# Nanobody mutants against a YolD-like protein

A tryptophan on a helix marked the binding site of the target, a YolD-like family protein from Paenibacillus. Every structure and outcome below was computed, so the verdicts reflect predicted interfaces rather than measured affinities.

Target sequence: MFNRTCEPSAMINSTMNEAAWTQTSHVLEESLRRHLKVTLHLAGAEPEQEIRGFVTVINTYLEEIKFRAEDEWLWIKFSSIASAHT

Starting nanobody: QWQLVESGGGLVQAGGSLRLSCTASGFTVSNKLMGWYRQTAGNEREWVAAIFLSGRTEYADSVKGRFTISRDNAKNTVYLQMNSLKPEDTAVYYCAATLSIGFGGGDPEFYWGQGTPVTVSS

Numbering is sequential along each chain, without an antibody scheme. Each mutant was made from, and compared with, the best design so far, called the template. Initially, the binder's CDR1 loop met target Trp21, Thr60 and Glu63, CDR2 lay against helical target Glu29, and CDR3 paired with the target backbone between Thr56 and Tyr61.

## 1. Positions 32 and 54

Scored lysine 32 to glutamate with serine 54 to leucine. Verdict: a predicted loss. Binder Lys32 had formed a salt bridge with target Glu63, and binder Ser54 had hydrogen-bonded to target Glu29. The mutant could not be placed reliably. Either the reversed charge or the lost hydroxyl may have been responsible.

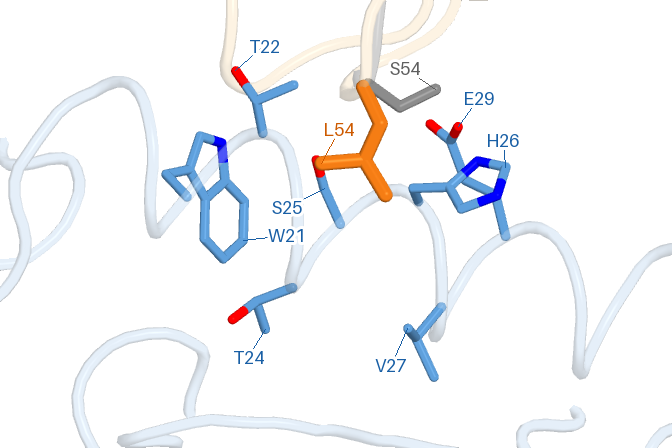
Serine 54 (gray) to leucine (orange), overlaid on the earlier pose, with target residues including Ser25, His26 and Glu29 in blue. Throughout, dashed lines are the polar contacts of just the one model drawn; the discussion ignores those that don't recur across predictions.

## 2. Positions 33 and 53

On this prediction, leucine 33 to histidine with leucine 53 to isoleucine made binding weaker. Binder Leu33 had only grazed target Thr60, while binder Leu53 rested against target Phe78. No dependable pose emerged, and the effects of added polarity and altered branching could not be separated.

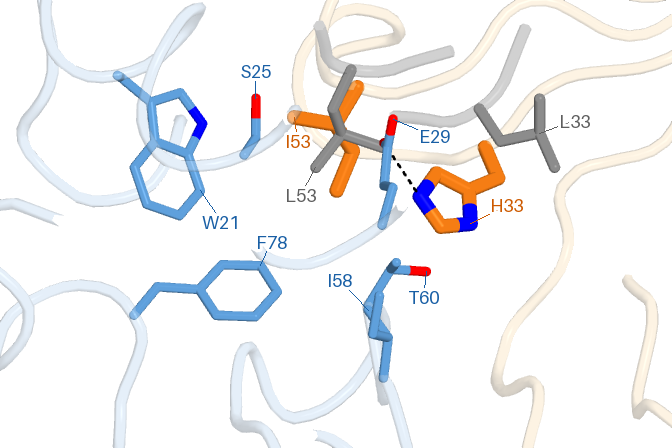
Leucine 53 to isoleucine and leucine 33 to histidine, with target Trp21, Thr60 and Phe78.

## 3. Positions 99 and 103

The modelled grip of the mutant carrying leucine 99 to asparagine and phenylalanine 103 to leucine loosened. In the template's CDR3, Leu99 had covered target Tyr61, and Phe103 had met target Leu32 and Thr56. Reduced hydrophobic packing was a plausible cause, but the mutant's placement was too uncertain to tell.

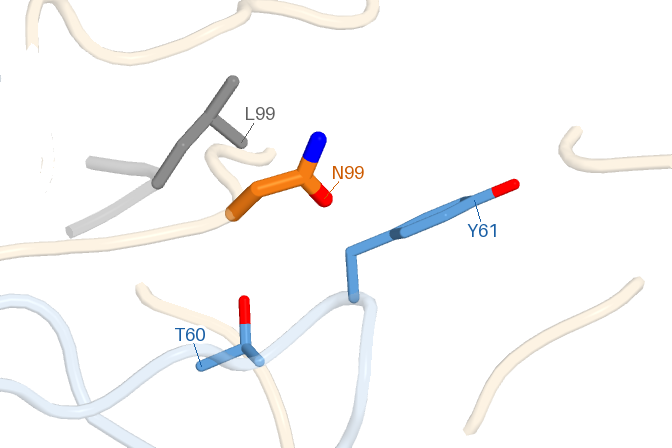
Leucine 99 to asparagine, with target Thr60 and Tyr61.

## 4. Positions 26 and 53

With glycine 26 to arginine and leucine 53 to histidine, the binder was expected to bind less tightly. Binder Gly26, in CDR1, had made no lasting contact. A polar ring replacing binder Leu53 beside target Phe78 seemed the likelier problem, although no reliable pose supported that inference.

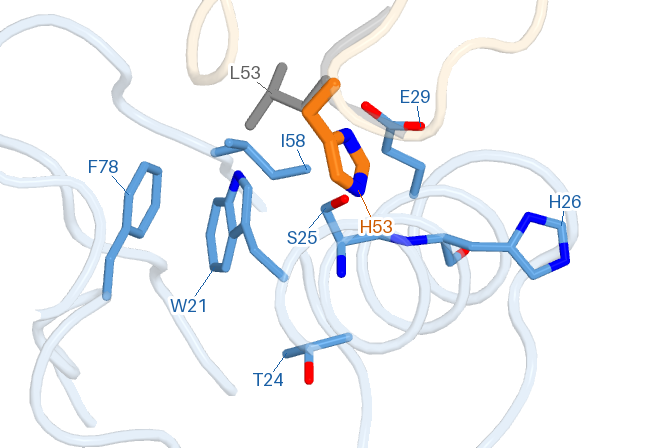
Leucine 53 to histidine, overlaid on the earlier pose, with target Trp21, Glu29 and Phe78.

## 5. Position 31

As long as asparagine 31 to lysine was included, the binder was predicted to outbind the template by a wide margin. In CDR1, Asn31 had touched target Ile12 and hydrogen-bonded to target Trp21 and Glu63. Lysine instead packed against target Trp21 and Phe78 and formed a salt bridge with Glu63, while binder Leu53 also reached Trp21. Lysine's carbon chain probably suited the aromatic rings, and its charged tip the acid. This mutant became the template.

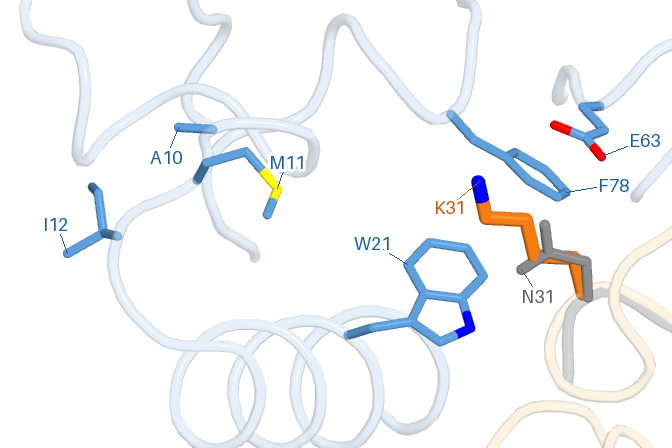
Asparagine 31 to lysine, with target Ile12, Trp21, Glu63 and Phe78.

## 6. Position 52

Scored phenylalanine 52 to tyrosine. Verdict: a predicted gain. Either ring lay against target Glu29 from this CDR2 position, so the contacts did not explain the benefit of the hydroxyl. The change was kept.

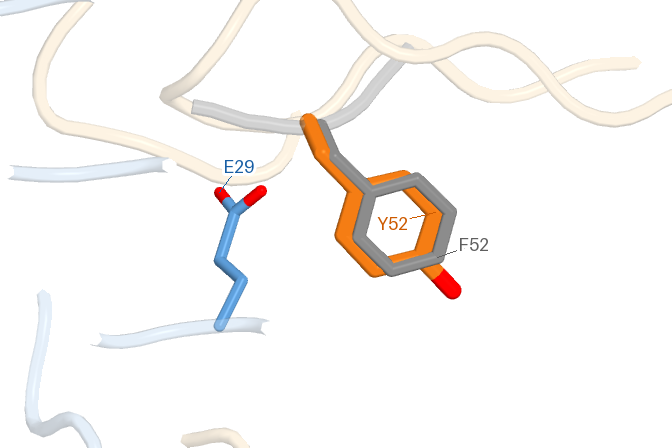
Phenylalanine 52 to tyrosine, with target Glu29.

## 7. Position 103

On this prediction, phenylalanine 103 to proline made binding stronger. Binder Phe103 had packed against target Leu32 and His35 and shared a backbone hydrogen bond with target Thr56. Proline only brushed Leu32 and Thr56. The contacts offered no explanation, though proline may have stiffened the glycine-rich CDR3. It was carried forward.

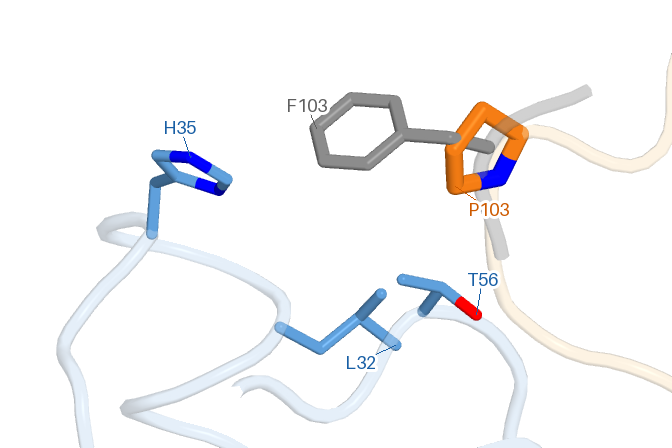
Phenylalanine 103 to proline, with target Leu32, His35 and Thr56.

## 8. Position 100

The computed grip of the serine 100 to lysine mutant neither tightened nor loosened appreciably. In CDR3, Ser100 had skimmed the target from Val57 to Thr60. Lysine settled against target Asn59, a contact that apparently added little, and serine stayed.

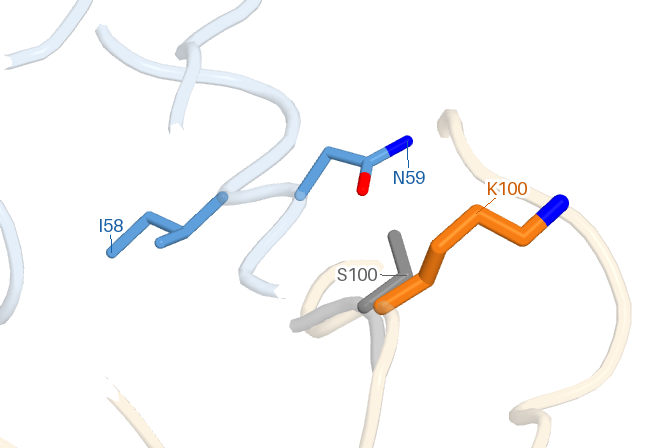
Serine 100 to lysine, with the old binder overlaid on the new pose beside target Ile58 and Asn59.

## 9. Positions 33 and 53

With leucine 33 to histidine and leucine 53 to methionine, the binder was expected to bind far less tightly. Binder His33 hydrogen-bonded to target Glu29 and met target Ile58. Binder Met53 kept leucine's contacts and added packing against target Ser25 and Glu29.

Elsewhere, however, binder Lys31, Tyr52 and Ile101 lost their packing against target Phe78, Glu29 and Ile58, respectively. The new side chains may have crowded out more useful neighbours, though neither could be blamed alone. The template stood.

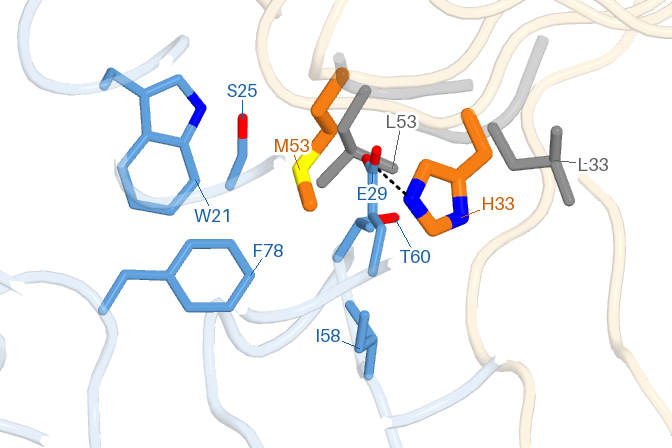
Leucine 53 to methionine and leucine 33 to histidine, with target Trp21, Glu29, Ile58 and Phe78.

## 10. Positions 54 and 102

As long as serine 54 to proline and glycine 102 to serine were included, the binder was predicted to fall far short of the template. Binder Ser54 had hydrogen-bonded through its backbone to target Ser25 and Glu29, and through its hydroxyl to Glu29. Binder Gly102 had scarcely reached the target. Proline lacks both the amide hydrogen and the hydroxyl, making it the main suspect, but no trustworthy pose was obtained.

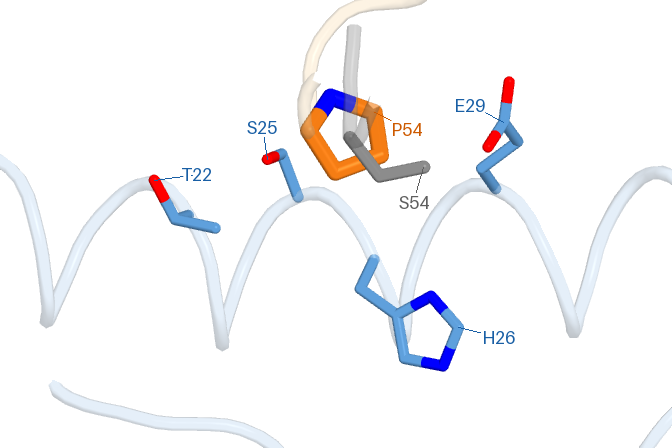
Serine 54 to proline, with target Ser25, His26 and Glu29.

## 11. Position 31

Scored lysine 31 to threonine. Verdict: a predicted gain. In the current template, binder Lys31 still lay against target Trp21 and Phe78 but no longer showed its salt bridge. Threonine kept that packing while touching and hydrogen-bonding to target Glu63. Its compact methyl and hydroxyl perhaps served this mixed surface more steadily than flexible lysine. It entered the template.

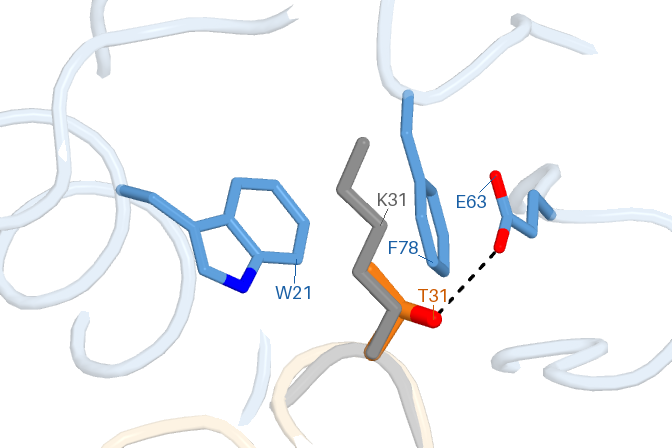
Lysine 31 to threonine, with the old binder overlaid on the new pose beside target Trp21, Glu63 and Phe78.

## 12. Position 30

On this prediction, serine 30 to arginine left binding about the same. Both CDR1 residues hydrogen-bonded to target Trp21 through the backbone, which may explain the tolerance. Arginine's extra packing against that ring brought no clear benefit, and it was not kept.

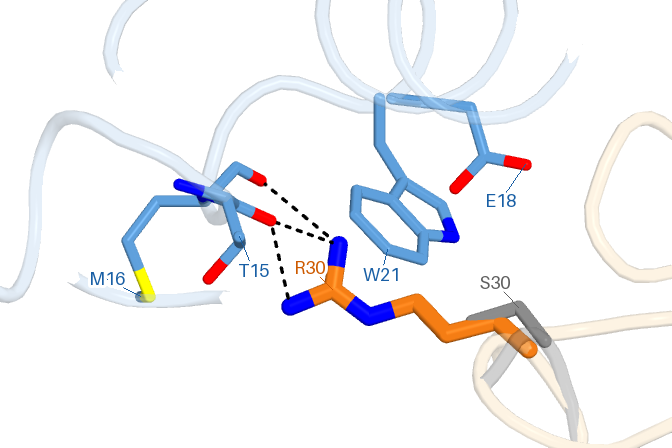
Serine 30 to arginine, with target Glu18 and Trp21.

## 13. Positions 52 and 103

The modelled grip of the mutant carrying tyrosine 52 to lysine and proline 103 to histidine loosened sharply. Binder Tyr52 had rested on target Glu29, and binder Pro103 had lightly touched target Leu32 and Thr56. The mutant found no convincing pose. Both replaced residues had helped individually, so either change could have mattered.

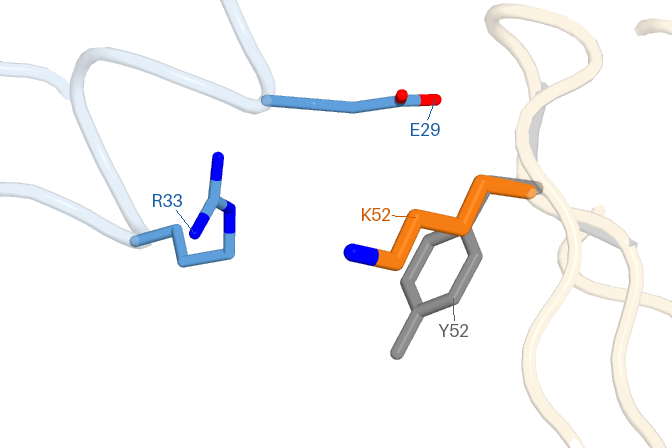
Tyrosine 52 to lysine, overlaid on the earlier pose, with target Glu29 and Arg33.

## 14. Positions 102 and 110

With glycine 102 to aspartate and phenylalanine 110 to histidine, the binder was expected to bind more tightly. Where glycine had grazed target Leu32 and Thr56, binder Asp102 packed against target Val57, and binder Pro103 now settled onto Leu32. Binder position 110, also in CDR3, made no steady contact before or after. The loop may have seated better, but credit could not be divided. Both changes were kept.

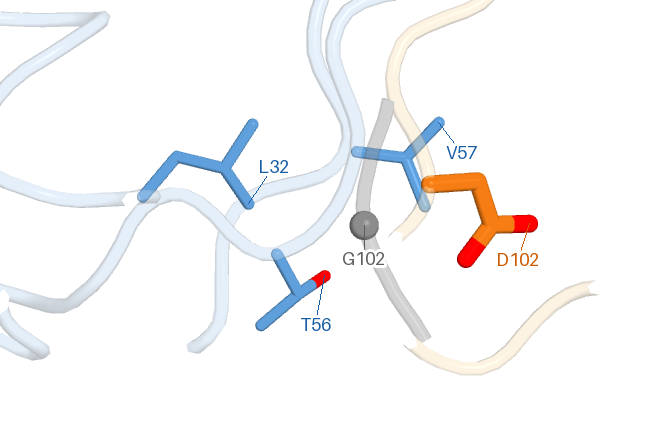
Glycine 102 to aspartate, with target Leu32, Thr56 and Val57.

## 15. Position 32

As long as lysine 32 to isoleucine was included, the binder was predicted to underperform the template greatly. Isoleucine still touched target Thr60 but lost lysine's hydrogen bond to that backbone and its salt bridge with target Glu63. Binder Thr31 also stopped packing against Glu63. New contacts from binder Leu53 to target Thr60 and binder Ser100 to target Asn59 did not compensate, suggesting that this spot needed the charged amine. Lysine stayed.

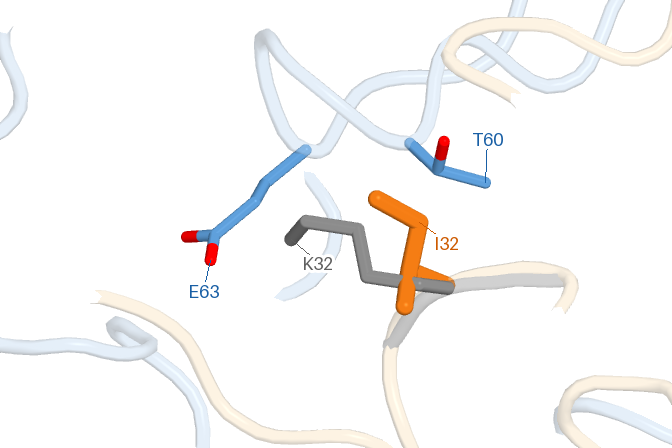
Lysine 32 to isoleucine, with target Thr60 and Glu63.

## 16. Position 56

Scored arginine 56 to glutamine. Verdict: predicted neutral. In CDR2, Arg56 had sat near the like charge of target Arg33, whereas glutamine hydrogen-bonded to it. The contacts did not explain why this seemingly favorable exchange made so little difference. Arginine remained.

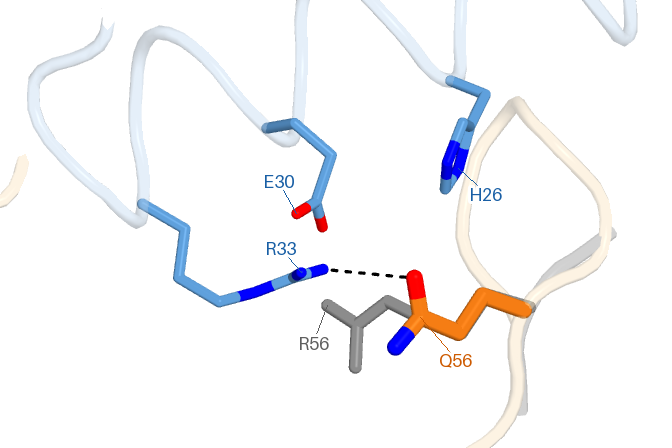
Arginine 56 to glutamine, with target His26, Glu30 and Arg33.

## The best design and what the target favored

Mutant 14 ranked best overall, far above the start, and its interface was confidently predicted. It differed from the start by carrying Thr31, Tyr52, Asp102, Pro103 and His110.

Final sequence: QWQLVESGGGLVQAGGSLRLSCTASGFTVSTKLMGWYRQTAGNEREWVAAIYLSGRTEYADSVKGRFTISRDNAKNTVYLQMNSLKPEDTAVYYCAATLSIDPGGGDPEHYWGQGTPVTVSS

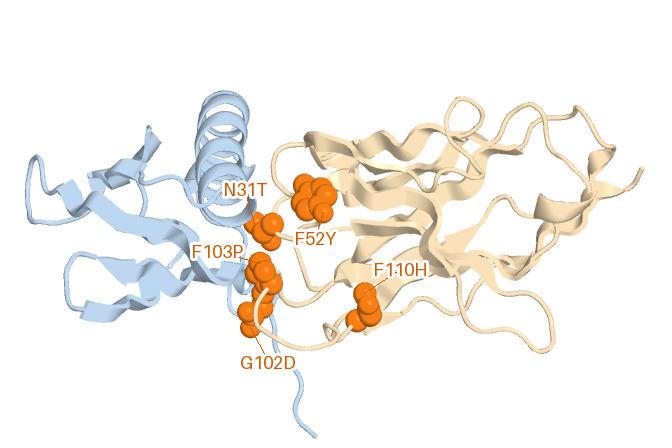
The final complex, with the target pale blue, the binder pale orange and side chains differing from the start as orange spheres.

In CDR1, the predictions favored a residue 31 that packed against target Trp21 and Phe78 while offering Glu63 a polar group, with threonine the best tried. Beside it, they favored a positive Lys32 bridging target Thr60 and Glu63. In CDR2, they favored aromatic Tyr52 and small, hydrogen-bonding Ser54 at target Glu29, with hydrophobic Leu53 against the target's aromatic pair. In CDR3, the preferred design kept the backbone pairing and nonpolar packing of Leu99 and Ile101 at target Tyr61 and Ile58, and added Pro103 and the jointly tested Asp102 and His110.

Extra contacts from binder positions 30, 56 and 100 brought no clear predicted gain. The clearest thing to avoid was trading binder Lys32 for a hydrophobic side chain. Replacing binder Leu53, Ser54 or Leu99 was also disfavored in the predictions, although that evidence came only from paired changes.